The face of the target that this binder covers is mostly helical, with a strand and some loop at its edge. Greasy patches sit among charged and polar side chains, so a good binder has to satisfy both. The target is spermidine N1-acetyltransferase from Gammaproteobacteria, perhaps a single domain of it, and the binder is a nanobody. Every structure and outcome here comes from computation, not from a laboratory measurement.

Target sequence: MSYSEIESLIKAEQMRQKKSFIDTDDIDKYIFKIKSNAEFITHYTSGQCAGFIAFYCNEPTKKIAFITLVLLAPEFRGKGLASNLINYVIEHCKKNKFEKCSLEVRKDNLSAIKLYEKHGFKIKQDCDAKLLMSISF

Starting nanobody: EVQLVESGGGLVQPGGSLRLSCAASGRTSSILVMGWFRQAPGQEREFVALIIMIFGRTDYSDSAKGRFTISRDNAKNTVYLQMNSLKPEDTGVYFCAANLNIPSSEQYWGQGTQVTVSS

A model of the two together, with the target as the first chain:
């Protein structure tokens, strides 16, 4: 897995967005944290990284897994790839006997909310500008 | 410690063309993404185009697609913005930006170059 491709996609999206697409004060600290601690699944199309999902599913008590980032390059959006990545993480969590998988999503990201609901995630908490969504296994 | 110097701005008639350059110096091997933004008076700075330096992948704003082309010369650490079919609404200060790899939290900006499109 090429970390430079993952970091490049994140930095390109950061540059592209009018507002931060990741709710963090320091994007570089966020990238360092996920590189150090998260698991990644990348999707390649024609030799290019089309996107990835970063998640935590190694917590010893096996209570809650957490999806921290789903990102596709713009040209690969709207083609079902995000759904495939989310499904993989859900099955991975089940295989590792986790009780739940959770995520946070901005309230104004209606398309992401709908995508997560399609996969069985339900809104659990309303936290200012964000929603906590979870799926139980 | 990255410095960005834009050039190539000027006054041009509607329908005309300009080519902007952004030369990077300093820790250029740390640059992952370079791009162009523009700002009209009284408006927020808006994204125009970007290029991922290692892979050459590009992206454009809706207003730039089909008219503008971003390209790179990695040997010179320079990116270019070829602007064709210019319109009065393209008028503004054009800024070059660079996003670096970790552990740098810094985003670097040039001083800007004025582009004026007037009939």
């Amino acid at each position: 897995m090429s970390y430079s491709e993952i970091e490049s996609l994140i930095k390109a999206e950061q540059m592209r967005q009018k507002k931060s697409f990741i709710d963090t004060d320091d994007i570089d600290k966020y990238i360092f944290k996920i590189k150090s601690n998260a698991e990644f699944i990348t999707h390649y199309t024609s030799g290019q990284c089309a996107g990835f999902i970063a998640f935590y599913c190694n917590e010893p008590t096996k209570k809650i897994a957490f999806i921290t980032l789903v990102l596709l390059a713009p040209e690969f959006r709207g083609k079902g790839l995000a759904s495939n990545l989310i499904n993989y993480v859900i099955e991975h969590c089940k295989k590792n006997k986790f009780e739940k998988c959770s995520l946070e999503v901005r309230k104004d990201n209606l398309s992401a909310i709908k995508l997560y609901e399609k996969h069985g995630f339900k809104i659990k908490q309303d936290c200012d500008a964000k929603l906590l969504m979870s799926i139980s296994f | 410690e990255v410095q960005l110097v834009e050039s190539g701005g000027g006054l041009v008639q509607p329908g005309g063309s300009l080519r902007l350059s952004c030369a990077a110096s300093g820790r250029t091997s740390s640059i992952l993404v370079m791009g162009w933004f523009r700002q009209a008076p009284g408006q927020e700075r808006e994204f125009v185009a970007l290029i991922i330096m290692i892979f050459g992948r590009t992206d454009y704003s809706d207003s730039a697609k089909g008219r503008f082309t971003i390209s790179r010369d990695n040997a010179k650490n320079t990116v270019y913005l070829q602007m064709n079919s210019l319109k009065p609404e393209d008028t503004g200060v054009y800024f070059c930006a660079a996003n670096l790899n970790i552990p740098s939290s810094e985003q670097y900006w040039g001083q800007g170059t004025q582009v004026t499109v007037s009939s």

Residues are numbered sequentially along each chain shown. In the starting model, the nanobody's L50 and V33 lie over the target's A12 and M15, and I52 touches S8 and A12. D59 forms a salt bridge with R16 of the target, while R57 pairs with E75. In the third binding loop (CDR3), N99 and L100 hydrogen-bond to the backbone of K11, I102 rests against I31 and F32, and S105 reaches D28.

## Trial 1: G35→N + I52→Q

Can polar amides work in the middle of the interface? In the working design, G35 (CDR1) only grazes the target's M15, while I52 (CDR2) sits against S8 and A12.

Result: A predicted loss, so the working design stays. The model settles on no reliable pose, leaving the new contacts unknown. Swapping greasy I52 for a polar side chain beside A12 may be part of the cost, but the added bulk at G35 is not separated from it.

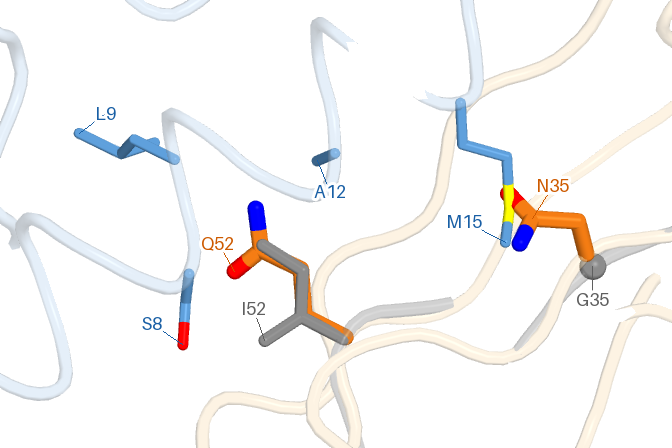
Old side chains are gray, new ones orange and target residues blue: G35→N and I52→Q laid onto the earlier pose, near S8, L9, A12 and M15. Here and below, any dashes link polar atoms that lie close in one sampled model; a bond that most other predictions lack is treated as absent in the text.

## Trial 2: L50→I + A97→S

Does the shape of a greasy side chain matter at position 50? L50 (CDR2) covers the target's A12, M15 and R16; A97 (CDR3) comes near M15 only lightly.

Result: This mutant ranks worse in the prediction and is dropped. Its pose is uncertain, so the contacts cannot explain why. Isoleucine is as greasy as leucine but branches differently, and the serine may matter too.

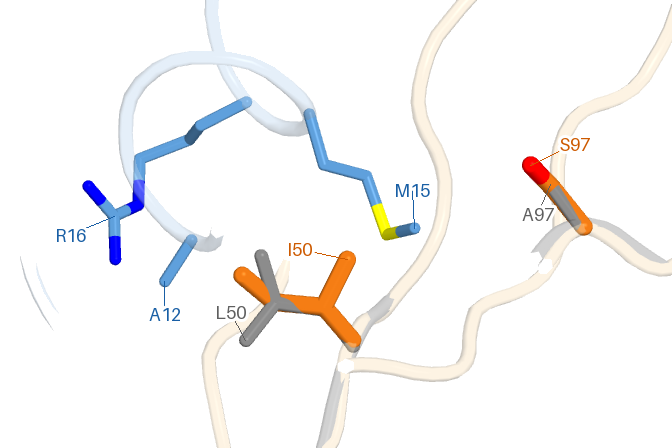
L50→I and A97→S laid onto the earlier pose, with target residues A12, M15 and R16.

## Trial 3: L50→I + D59→E

What if the acid facing R16 becomes one carbon longer? D59 (CDR2) holds a salt bridge with that target arginine, and L50 packs beside it.

Result: Again a predicted loss, and the working design is unchanged. No dependable pose emerges. Glutamate keeps the negative charge, so charge alone does not account for the drop; its extra length or the L50 substitution could.

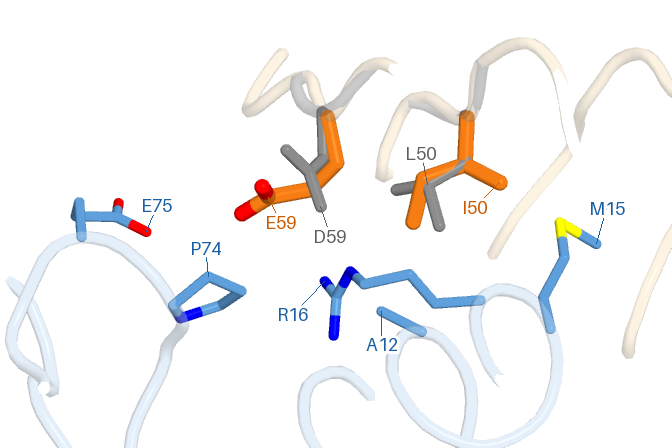
L50→I and D59→E laid onto the earlier pose, with target residues A12, M15, R16, P74 and E75.

## Trial 4: L50→I + A97→I

Would a larger greasy residue at 97 make more of the target's M15? A97 makes only slight contact there, and L50 covers A12, M15 and R16.

Result: The mutant ranks worse by prediction and is set aside. Its binding pose is not trustworthy. Bulk at 97 may be poorly tolerated, though L50→I is present here as well and the two effects cannot be told apart.

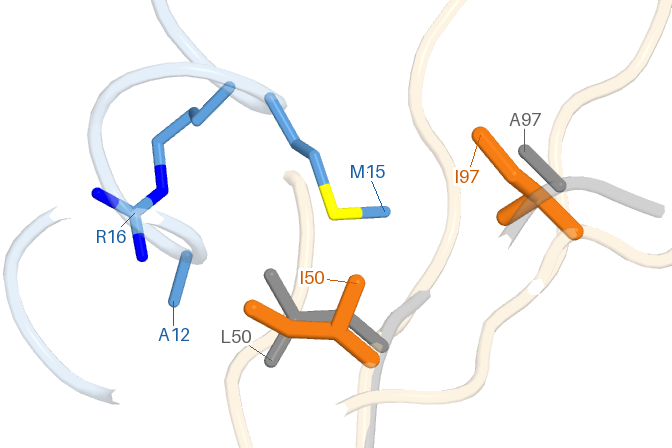
L50→I and A97→I near target residues A12, M15 and R16.

## Trial 5: N99→L + S105→M

Can CDR3 trade polar residues for greasy ones? The side chain of N99 hydrogen-bonds to the backbone of the target's K11 and also packs on K11 and M15. S105 uses its own backbone to bond D28.

Result: A predicted loss; the working design holds. The model gives no firm pose. A likely factor is that leucine cannot replace the asparagine's side-chain hydrogen bond, although S105→M changes at the same time.

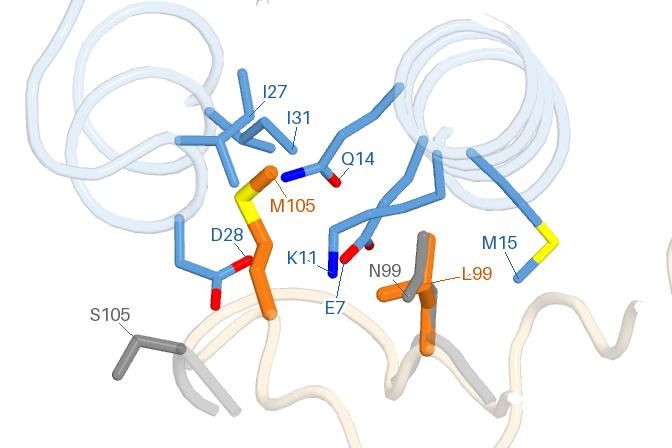
N99→L and S105→M laid onto the earlier pose, with target residues E7, K11, Q14, M15, I27, D28 and I31.

## Trial 6: F55→H

Does the tip of CDR2 want a greasy ring or a polar one? F55 rests on the target's E5 and S8.

Result: A predicted gain, and this mutant becomes the working design. H55 now packs on Q48 instead. Elsewhere, R57 gains a hydrogen bond to Q48 and I102 touches K35, while I52 gives up S8. A polar ring probably suits these polar neighbors better than phenylalanine does.

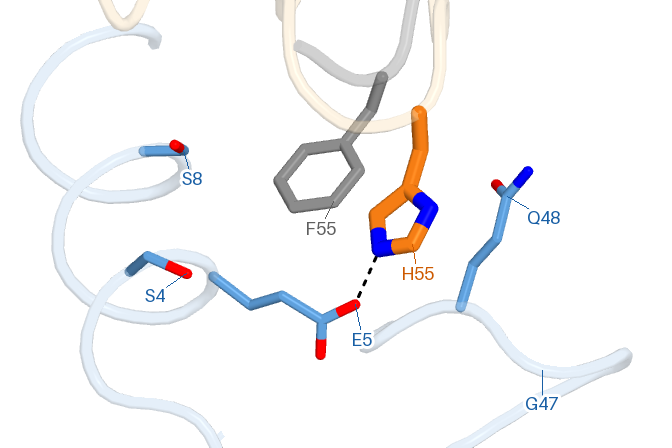
F55→H near target residues S4, E5, S8, G47 and Q48.

## Trial 7: I52→T + S105→A

How much greasy surface does position 52 need? In the working design I52 packs on the target's A12, and the backbone of S105 bonds D28.

Result: The prediction drops sharply, and the working design stays. The pose is unclear. Threonine is smaller and more polar than isoleucine, which may weaken the contact with A12. Alanine still has a backbone, so the contacts do not show what S105→A contributes.

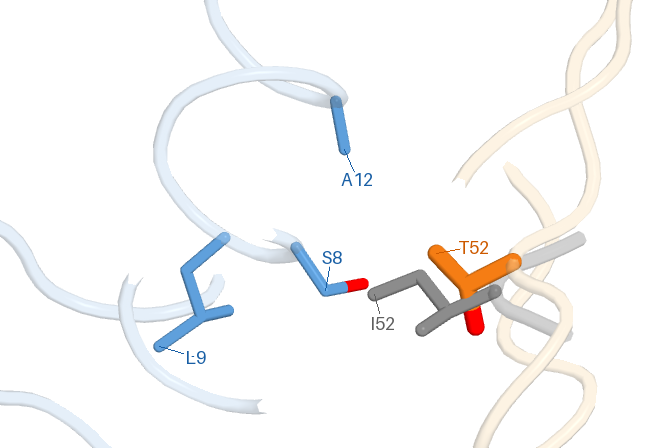
I52→T near target residues S8, L9 and A12.

## Trial 8: L50→Y + H55→N

Can an aromatic residue do the work of L50 while the CDR2 tip takes a small amide? L50 covers the target's A12, M15 and R16, and H55 packs on Q48.

Result: This mutant ranks better in the prediction and becomes the working design. Y50 keeps A12 and R16 but leaves M15; N55 lightly touches E5 and Q48. I52 regains S8, R57 adds packing on A73 and E75, and I102 loses K35. The tyrosine ring may suit the flat, charged end of R16, but the gain belongs to the pair.

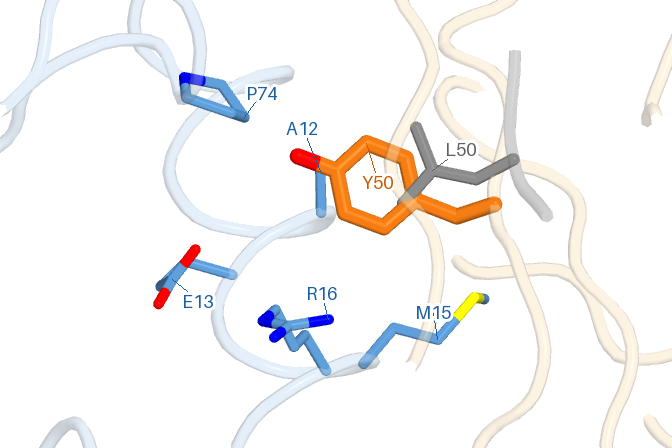
L50→Y near target residues A12, E13, M15, R16 and P74.

## Trial 9: M53→L + R57→I

Is the arginine at 57 worth its charge? R57 has a salt bridge with the target's E75, a side-chain hydrogen bond to the backbone of C49, and packing on A73 and P74. M53 (CDR2) has no steady contact.

Result: A predicted gain, and the mutant is carried forward as the working design. I57 only brushes Q48, C49, A73 and P74, and L53 still has no steady contact. Meanwhile the backbone of S104 gains hydrogen bonds to K11 and D28. These may offset the lost polar contacts, though the contacts do not fully explain the improvement.

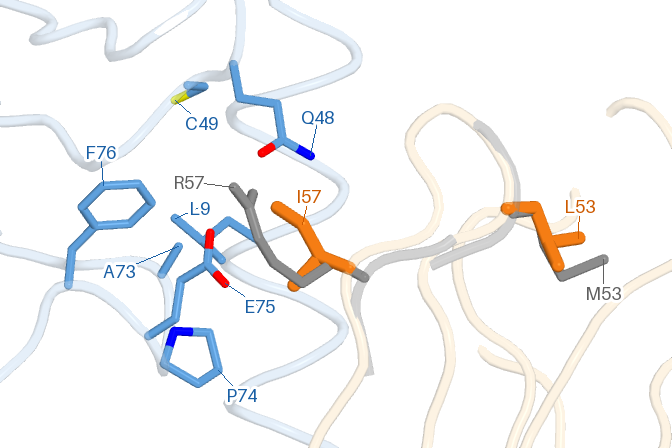
M53→L and R57→I near target residues L9, Q48, C49, A73, P74, E75 and F76.

## Trial 10: T58→S + S104→T

Do two swaps between similar hydroxyl residues pass unnoticed? T58 (CDR2) lightly meets the target's P74, and the backbone of S104 bonds K11 and D28.

Result: No; the mutant ranks far worse by prediction and is rejected. No confident placement is found. Threonine's extra bulk may disturb the S104 backbone contacts, but T58→S cannot be excluded as a cause.

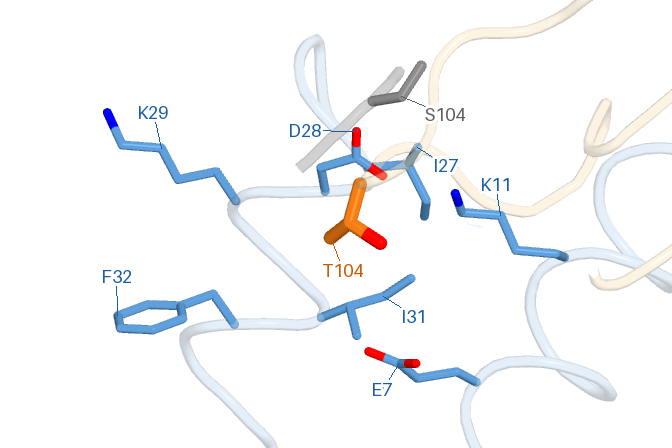
S104→T laid onto the earlier pose, with target residues E7, K11, I27, D28, K29, I31 and F32.

## Trial 11: N55→A + I102→G

What happens when two loop tips are trimmed? N55 lightly touches the target's E5 and Q48, while I102 (CDR3) packs on E7, D28 and I31.

Result: A large predicted loss, with the working design retained. The model cannot place the mutant reliably. Glycine has no side chain to fill the space against I31, a plausible cause, though N55→A may add to it.

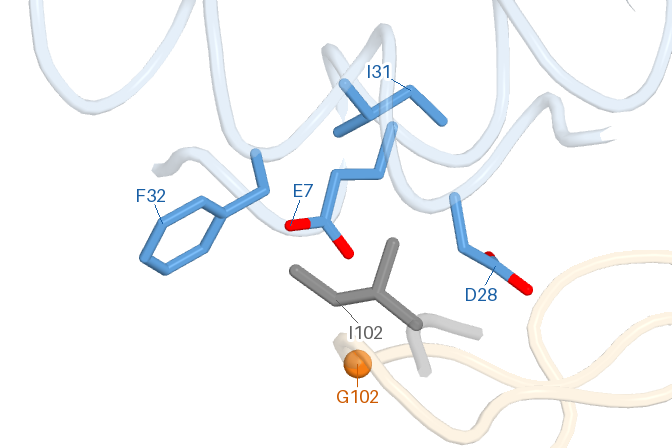
I102→G near target residues E7, D28, I31 and F32.

## Trial 12: V33→I + N99→F

Is there room for more bulk around M15? V33 (CDR1) packs on the target's K11, A12 and M15. N99 touches K11 and M15 and hydrogen-bonds to the K11 backbone.

Result: The mutant ranks far worse in the prediction and goes no further. Its pose is unresolved. Phenylalanine, like the leucine tried earlier, cannot supply the asparagine's side-chain hydrogen bond; the effect of V33→I remains unknown.

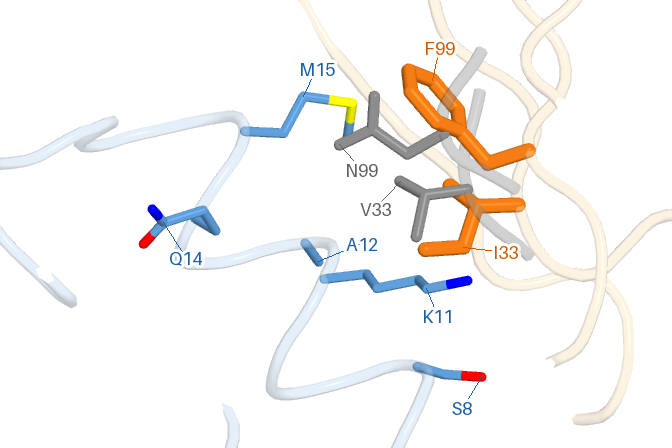
V33→I and N99→F near target residues S8, K11, A12, Q14 and M15.

## Trial 13: T58→E + D59→Q

Can the negative charge move one position along? D59 packs on the target's R16 and P74 and forms a salt bridge with R16; T58 barely reaches P74.

Result: A steep predicted loss, so the working design stands. No convincing pose appears. Neutral glutamine cannot form a salt bridge with R16, and the glutamate next door evidently does not make up for it in the prediction.

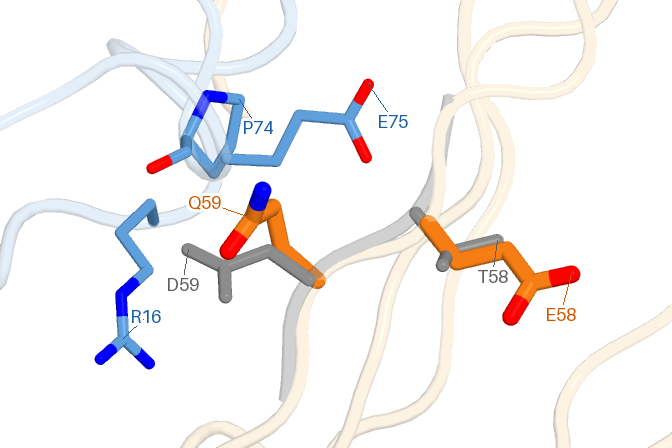
T58→E and D59→Q laid onto the earlier pose, with target residues R16, P74 and E75.

## Trial 14: L32→I + Y50→F

Does Y50 need its hydroxyl? The ring packs on the target's A12 and R16, and L32 (CDR1) touches E7 and S8.

Result: This mutant ranks far worse by prediction and is discarded. F50 keeps both contacts, and I32 meets E7 and K11. The damage shows elsewhere: N99 loses its hydrogen bond and packing on K11, while D59 stops packing on R16 and sits near E13, a like charge. Those losses probably matter most, but which substitution causes them is unclear.

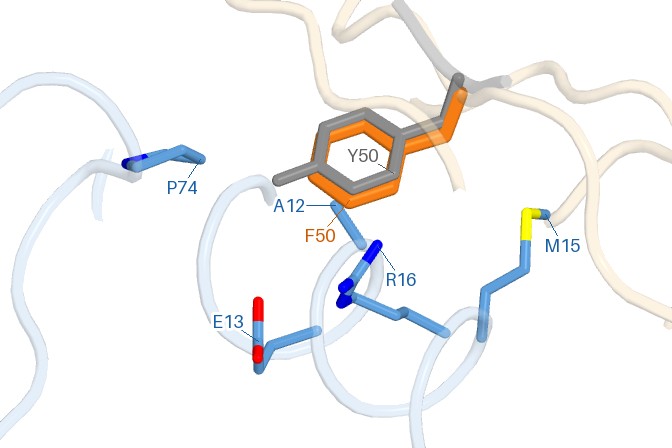
Y50→F near target residues A12, E13, M15, R16 and P74.

## Trial 15: A98→W + S104→H

Can CDR3 carry two bulky rings? A98 lightly touches the target's M15, and the backbone of S104 bonds K11 and D28.

Result: A large predicted loss, leaving the working design in place. The modelled pose is unreliable. Size is the likely problem, since both small residues sit close to the target, but the pair does not show which one hurts more.

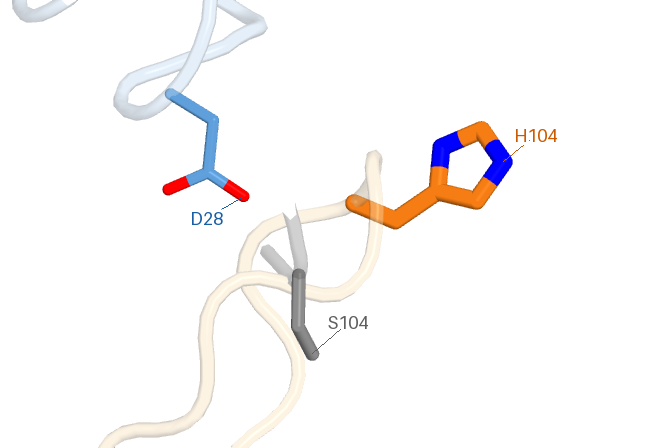
S104→H laid onto the earlier pose, with target residue D28.

## Trial 16: Y50→M

Will a flexible greasy chain serve at position 50? Y50 packs on the target's A12 and R16, and this substitution is tested alone.

Result: The mutant ranks far worse in the prediction, and Y50 stays. M50 keeps A12 but loses R16. Methionine lacks both the aromatic ring and the hydroxyl, which probably explains its weaker hold on the arginine.

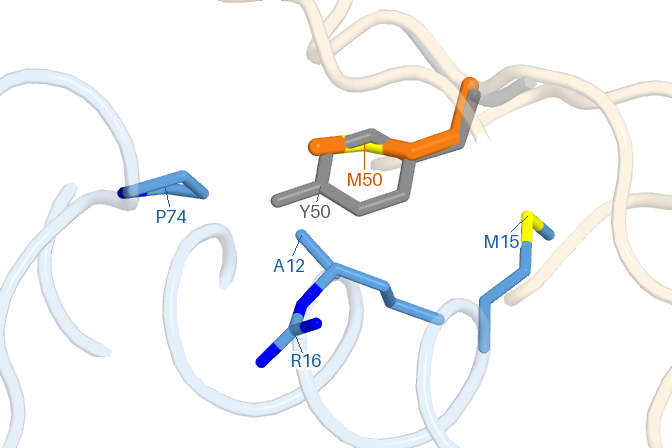
Y50→M near target residues A12, M15, R16 and P74.

## Trial 17: L32→T + D59→Y

Could an aromatic ring replace the acid beside R16? D59 packs on the target's R16 and P74 and holds the salt bridge, while L32 packs on E7 and S8.

Result: Another large predicted loss, and the working design is kept. No stable pose is found. Tyrosine offers a ring but no negative charge for R16, a likely weakness, with the loss of greasy surface at L32 as a possible second one.

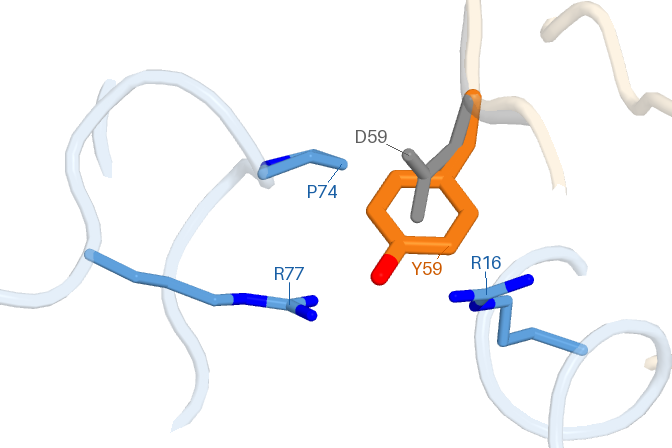
D59→Y laid onto the earlier pose, with target residues R16, P74 and R77.

## What this target wants from a binder

The overall best is the mutant from trial 9, which differs from the start by L50→Y, M53→L, F55→N and R57→I. It ranks far better than the start by prediction, and its modelled interface is moderately confident.

Final nanobody: EVQLVESGGGLVQPGGSLRLSCAASGRTSSILVMGWFRQAPGQEREFVAYIILINGITDYSDSAKGRFTISRDNAKNTVYLQMNSLKPEDTGVYFCAANLNIPSSEQYWGQGTQVTVSS

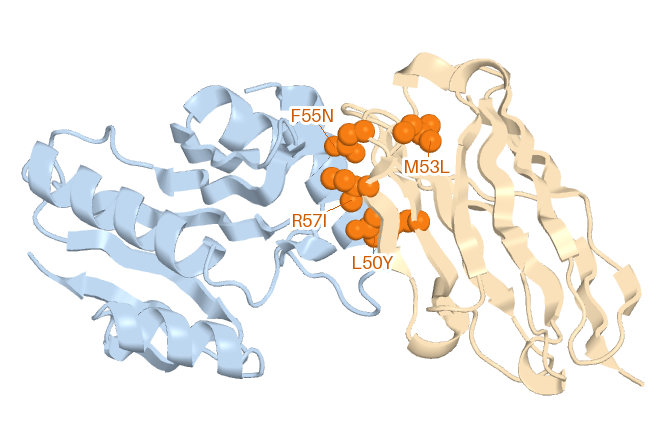
The whole final complex, with the target pale blue, the binder pale orange and the changed side chains as orange spheres.

The predictions favor an aromatic residue with a hydroxyl at 50, over A12 and R16 of the target. Methionine alone fails there; isoleucine and phenylalanine fail only in pairs. They also favor aspartate at 59 to face R16: every replacement ranks worse, though always with a partner. At 99, asparagine's side-chain hydrogen bond to the K11 backbone looks valuable, and both greasy replacements lose in pairs.

Greasy residues appear to suit 52, near S8 and A12, and 102, near I31. At 55, by the target's E5 and Q48, small or ringed polar side chains do better than phenylalanine. Position 57 seems not to need its charge.

What the predictions advise against is bulk at 97, 98 and 104, where small residues lie close to the target, and casual changes at 32 or 105. Most of these warnings come from paired substitutions, so testing each one singly would be the natural way to sharpen them.